Biochemist: The target is a DNA alkylation repair protein: MENILNLINSLNGPNDIESLKAFKKISRMASKNPLIVEKYRSHLTEKLYHENQEICAYACWSAGIIGKKKPEWYTHSISRLFNLVNHSNDQIREYALFALGWIGRAKPELIEEHIDKIIDKHDDQCPEVRVSMIWASENIGNTKPDLFRNYIHIYEELLNDADKKVRSEAPEFFRVMGKNRPELVKNSIPKLKTKLNDAYHVTRVHSNGAIKTIEKNLKGD

The starting minibinder is: GLTDQELEDALYMMRKRGYRQLGPNDMDEIREFAREFLASDDEDENDFEKYIRRLLRRVLAEE

Predicted structure:
Amino acid sequence: MENILNLINSLNGPNDIESLKAFKKISRMASKNPLIVEKYRSHLTEKLYHENQEICAYACWSAGIIGKKKPEWYTHSISRLFNLVNHSNDQIREYALFALGWIGRAKPELIEEHIDKIIDKHDDQCPEVRVSMIWASENIGNTKPDLFRNYIHIYEELLNDADKKVRSEAPEFFRVMGKNRPELVKNSIPKLKTKLNDAYHVTRVHSNGAIKTIEKNLKGD
Amino acid sequence: GLTDQELEDALYMMRKRGYRQLGPNDMDEIREFAREFLASDDEDENDFEKYIRRLLRRVLAEE
Repeated sequence: MENILNLINSLNGPNDIESLKAFKKISRMASKNPLIVEKYRSHLTEKLYHENQEICAYACWSAGIIGKKKPEWYTHSISRLFNLVNHSNDQIREYALFALGWIGRAKPELIEEHIDKIIDKHDDQCPEVRVSMIWASENIGNTKPDLFRNYIHIYEELLNDADKKVRSEAPEFFRVMGKNRPELVKNSIPKLKTKLNDAYHVTRVHSNGAIKTIEKNLKGD
Repeated sequence: GLTDQELEDALYMMRKRGYRQLGPNDMDEIREFAREFLASDDEDENDFEKYIRRLLRRVLAEE
């Protein structure tokens, strides 16, 4: 088993390639057992400010996979993560949304007053960022679906996105919302049905799953 | 090997599970993800996830 001190030393070392490799290993270990890195938390969160954009992107990703178990460790990083949502680098924006999604699922009060800043990325020029926005919405909506009650139309428009990955992810928002609050999304079923013939097979599967989940949980009314 | 569509599908699932490559696509990364994904017990899998599970079993079997 690799020594955590050796990995931390590599993380903080001068070689960015080795630092990234160490960061990836540390973050995967911590995602399973965060206590391994508890006393090194600041070494991880400070990388959200790193000038090497690949390391900064990994810091966002790390904040997501660790933050789903230890969201309170990122209380003081939230403002930085929201700044990174508008970074010029696509991957940083994508991973900042990923982090906010996991943290918001675990502890929505950390992000809920700024939910509009997440939703505003629905029209980001990068399709991976639009996918990440939807995915973040799924995770936050899993825990606190009412945050999205006035934004359903945005996800309906994403069903018709030009990018197939965005179109395939959009139905998943409806499936997740449909689990606990099917009444908020029942009127979206006609639009979901139009996606059952989408050219991309994942969109067809996810749209069918969303419809079934909404209908199943309406019957429980 | 994986077809182009199968590779795209695997990479999509990797992203959804927080497994994001920050470099060239690498079969070692996909195999690492496969080992983790196949070890998990997911009682509520949809049809796409079931397809991915079969795909990743094939990836590891070819190793």

Where do they meet?

Structural biologist: On a mostly helical target surface. The binder's first helix lies by the target's W135, E169 and E172, the following loop by Y58, W61 and Y95, the second helix by R28 and K32, and the third by V202. All structures and binding effects here are computed, not measured.

Biochemist: What does the first candidate, Q5→R/N46→S, do?

Structural biologist: Predicted binding is improved. In the binder's first helix, Q5 only grazes the target, whereas the longer arginine rests against its H201. Loop residue 46 trades a glancing contact with the target's H206 for packing against R175. Either replacement could be responsible, and both carry forward.

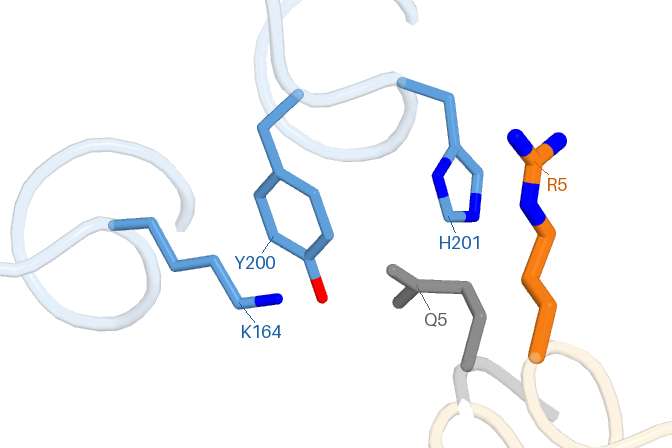
Q5→R by the target's K164, Y200 and H201, with the old side chain gray, the new orange and target residues blue. Each close-up shows one of several predicted models, with close polar atoms joined by dashes; the text goes by what most predictions agree on, which may be fewer bonds.

Biochemist: And K16→H/E29→Q?

Structural biologist: It is far inferior by the score, with no reliable binding arrangement. The binder's K16 normally lies against the target's W135 and forms salt bridges with E138, E169 and E172, while its E29 pairs with the target's K24 and R28. Shorter, mostly neutral histidine and uncharged glutamine probably forfeit those attractions.

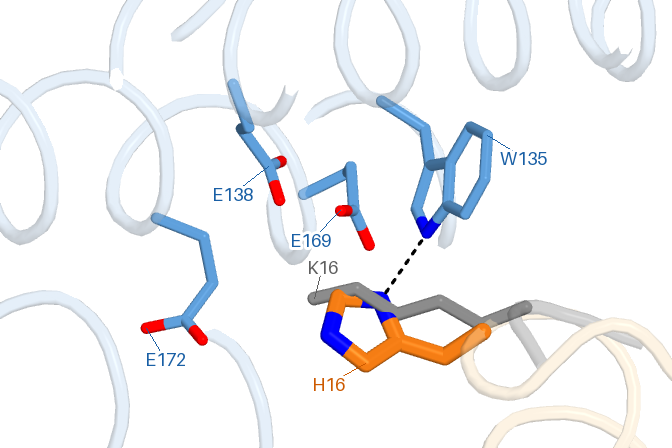
K16→H beside the target's W135, E138, E169 and E172.

Biochemist: What about E32→F/D47→E?

Structural biologist: Predicted binding is reduced. In the second helix, phenylalanine still touches the target's R28 but cannot keep glutamate's salt bridges to R28 and K32. In the third, residue 47 loses its bridge to the target's K212. Lost charge pairing at either position may explain it.

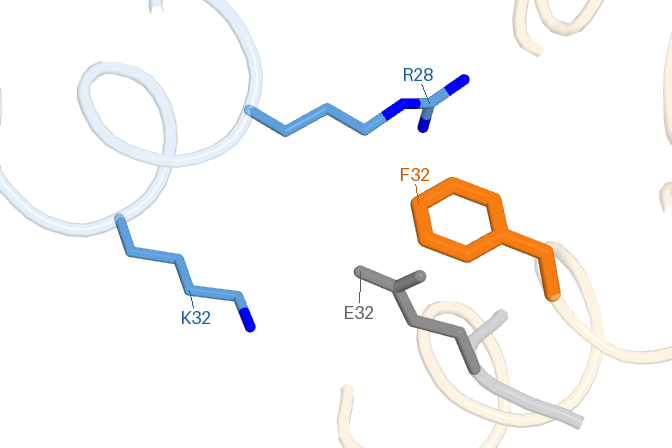
E32→F with the target's R28 and K32.

Biochemist: How does E32→I/F48→I fare?

Structural biologist: It is predicted to weaken binding greatly, and the model cannot place it confidently. Isoleucine removes the charge at binder position 32 and, at 48, the flat ring lying against the target's V202 and H206. Both losses could matter.

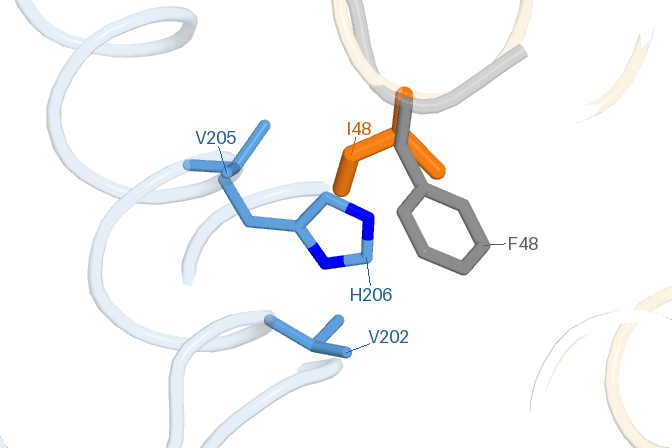
F48→I, overlaid on the earlier design's pose, near the target's V202, V205 and H206.

Biochemist: And K16→R/F48→Y?

Structural biologist: Predicted binding is sharply reduced, leaving the placement uncertain. Arginine keeps the charge, but its broad tip may fit poorly among the target's glutamates. Tyrosine keeps the ring, but brings a hydroxyl to a largely nonpolar patch.

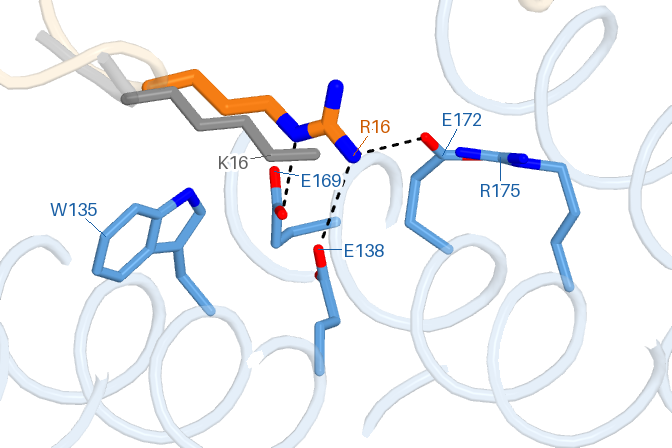
K16→R among the target's W135, E138, E169, E172 and R175.

Biochemist: What happens with R5→M/Y12→R?

Structural biologist: It is much inferior by the score, without a dependable docking. The binder's Y12, in the first helix, packs against the target's W135 and hydrogen-bonds to it and E169. Arginine may be unable to reproduce that ring-and-hydroxyl fit, though methionine could also disturb the contact with the target's H201.

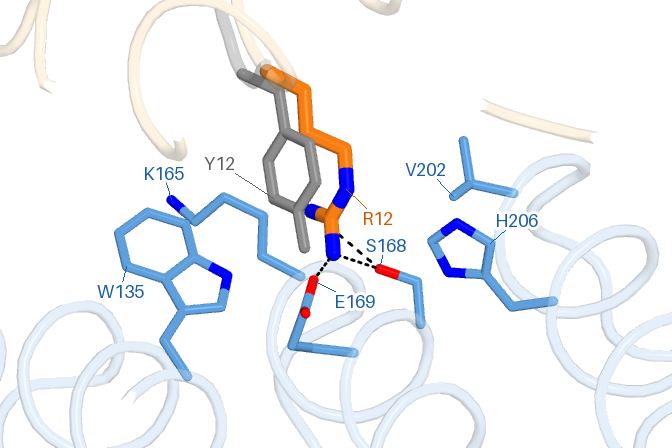
Y12→R near the target's W135, K165, S168 and E169.

Biochemist: And K16→L/E32→Y?

Structural biologist: Predicted binding falls steeply, and no convincing complex emerges. Leucine cannot pair with the target's glutamates, nor can tyrosine form salt bridges with its R28 and K32. Added hydrophobic surface seems a poor substitute for charge.

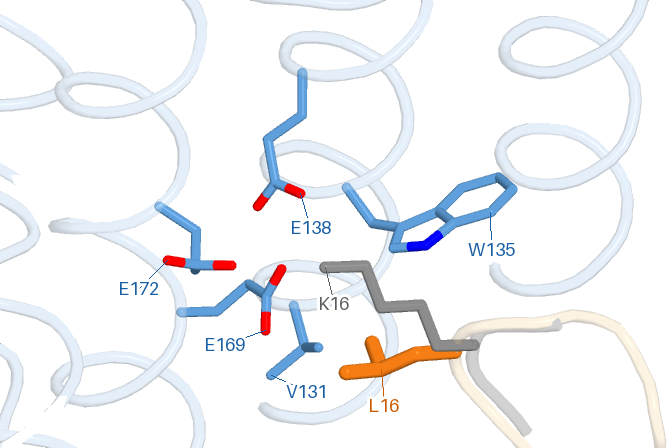
K16→L beside the target's W135, E138, E169 and E172.

Biochemist: What about E36→D/D47→M?

Structural biologist: This pair is predicted to weaken binding severely, with the binder's position unresolved. Aspartate shortens a second-helix side chain that touches the target's K32, and methionine removes the charge that pairs with its K212. This candidate cannot separate the effects.

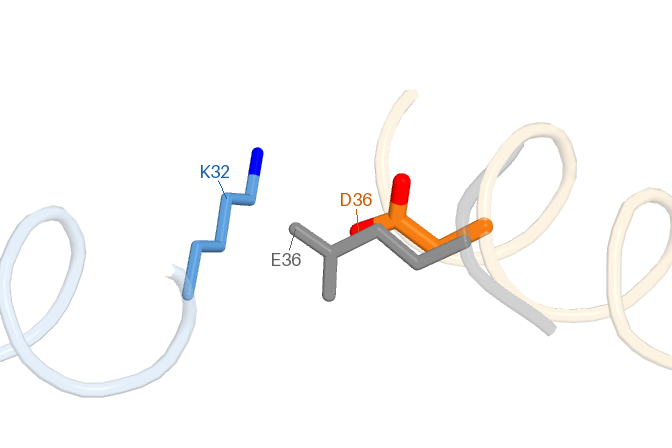
E36→D next to the target's K32.

Biochemist: How about R20→L/L22→E?

Structural biologist: Predicted binding is improved, so both loop replacements join the best design so far. The contacts don't explain why. The binder's R20 had packed against the target's Y58 and Y95, hydrogen-bonded to Y95 and paired with E94, whereas leucine merely brushes W61. Binder residue 22 leaves the target's Y58 without finding a steady partner.

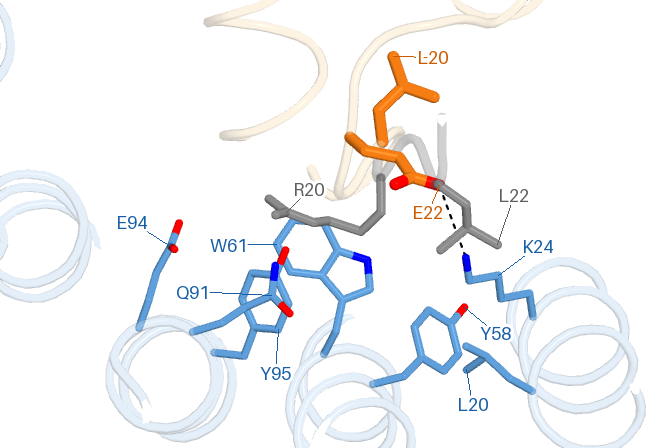
R20→L/L22→E near the target's Y58, W61, Q91, E94 and Y95.

Biochemist: And R5→N/E36→Q?

Structural biologist: By the score, it is far inferior. The short asparagine loses the target's H201, and the binder's Y19 comes off the target's R28. Glutamine skims the target's K32 as glutamate did, but without the complementary charge. Lost reach and lost attraction may both contribute.

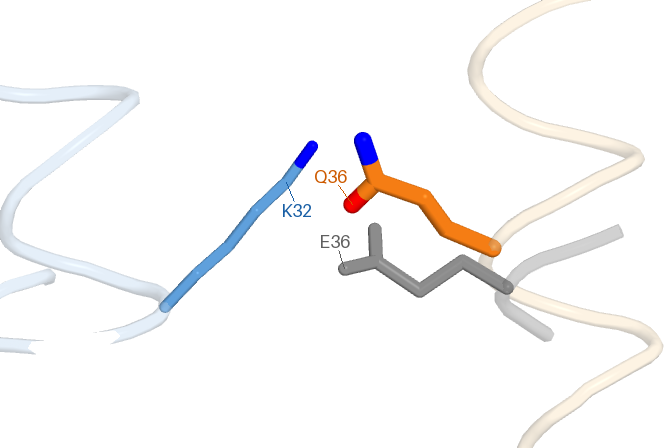
E36→Q next to the target's K32.

Biochemist: What does D9→Q/S46→Q do?

Structural biologist: Predicted binding is greatly reduced, and the geometry becomes unreliable. The binder's D9, in the first helix, hydrogen-bonds to the target's H201, and its S46 sits against R175. Longer glutamines might overshoot the former or crowd the latter.

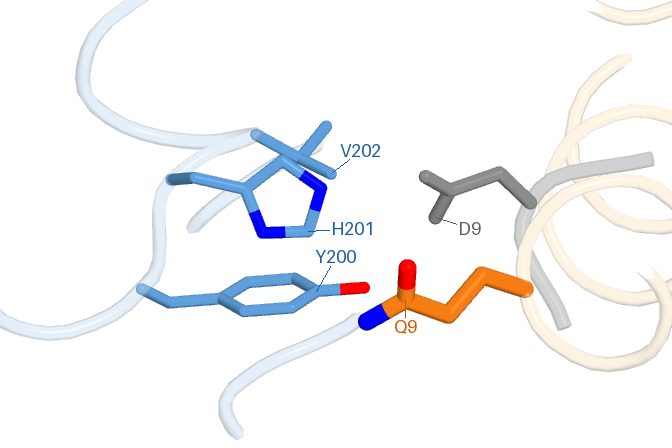
D9→Q, overlaid on the earlier design's pose, by the target's Y200, H201 and V202.

Biochemist: And R5→K/F48→Y?

Structural biologist: It is predicted to weaken binding drastically, again with no trustworthy placement. Lysine lacks arginine's flat end for resting on the target's H201. Both candidates with binder Y48 fare badly, suggesting the hydroxyl is unwelcome near the target's V202 and H206, though neither isolates it.

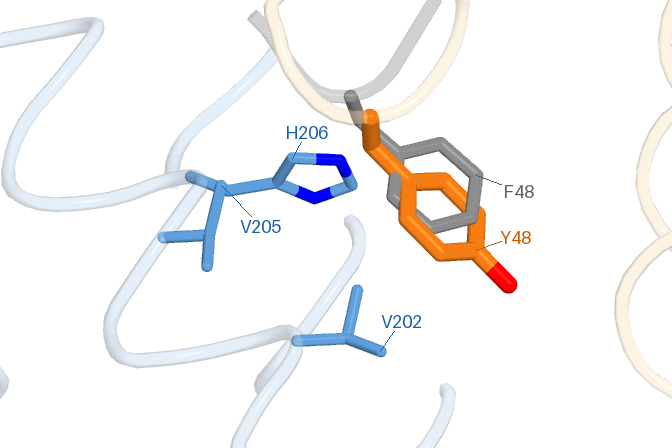
F48→Y against the target's V202, V205 and H206.

Biochemist: What about Y12→Q/S46→K?

Structural biologist: Predicted binding drops heavily, and the model settles on no clear complex. Glutamine removes the ring that packs against the target's W135, K165 and E169. Lysine puts bulk and positive charge beside its R175, where they could be repelled.

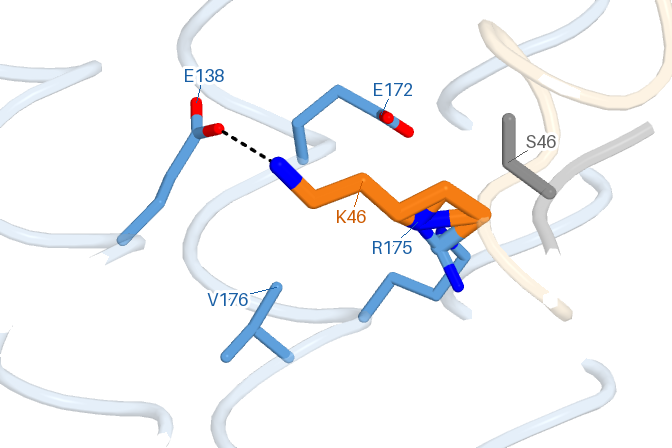
S46→K near the target's E138, E172, R175 and V176.

Biochemist: And E36→D/E43→D?

Structural biologist: This candidate is superior by the score, and both replacements stay. The binder's D36 forms a salt bridge with the target's K32, which binder E32 gives up. In the loop, D43 pairs with the target's R105, where E43 had no steady contact. The shorter acids may position their charges better. E36→D also appeared in a poorly scoring pair, so that result may reflect D47→M or the different background.

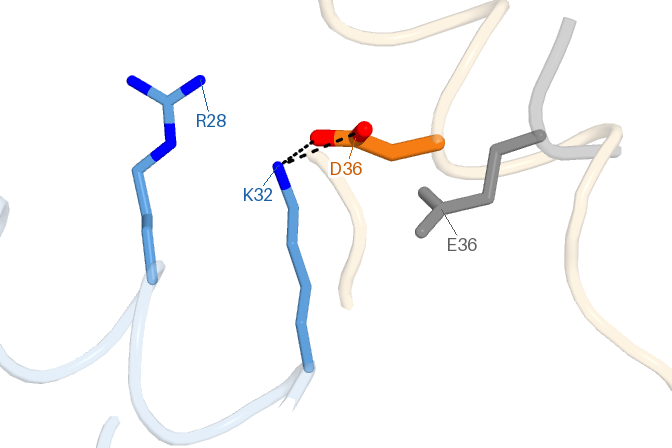
E36→D with the target's R28 and K32.

Biochemist: How does R15→W/G18→S fare?

Structural biologist: Predicted binding is much reduced, despite new contacts. In the first helix, residue 15 leaves the target's W61 for V131, S132 and W135. Loop serine 18 packs against the target's F98 and hydrogen-bonds to W102, which glycine did not. However, the binder's Y12 loses its hold on W135, and its E8 loses a salt bridge to the target's K165. The bulky tryptophan may be displacing better interactions.

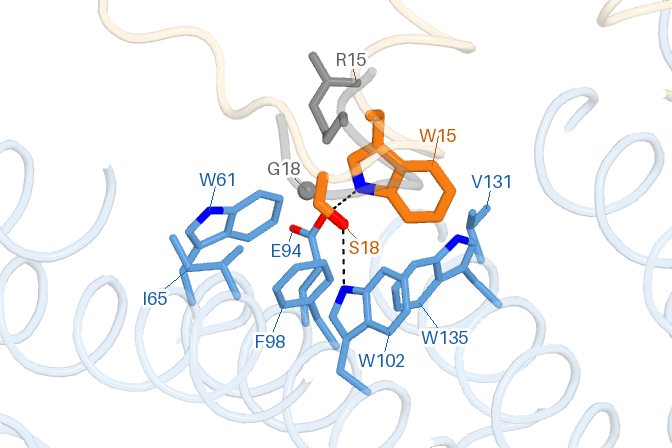
R15→W/G18→S among the target's W61, F98, W102, V131 and W135.

Biochemist: Which design is best overall?

Structural biologist: The one carrying Q5→R/R20→L/L22→E/E36→D/E43→D/N46→S, far superior to the start by the score and with a confidently predicted interface: GLTDRELEDALYMMRKRGYLQEGPNDMDEIREFARDFLASDDDDESDFEKYIRRLLRRVLAEE

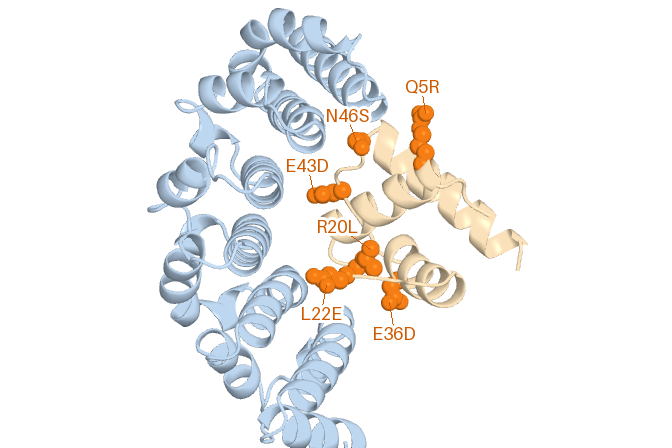
The final complex, with the target pale blue, the binder pale orange and side chains differing from the start as orange spheres.

Biochemist: So what does this target want from a binder?

Structural biologist: The predictions favor a first helix with lysine at 16 facing the target's E138, E169 and E172, tyrosine at 12 against W135, arginine at 15 on W61, and R5 and D9 engaging H201. They favor acids at binder positions 32, 36 and 42 to 44, facing the target's R28, K32, R105, R175 and K179. Binder position 46 suits a small serine, and 48 a phenylalanine against the target's V202, V205 and H206.

They disfavor neutralizing paired charges, removing the rings at 12 and 48, and adding bulk at 15 or 46. Because the replacements come in pairs, each single-position preference remains an inference.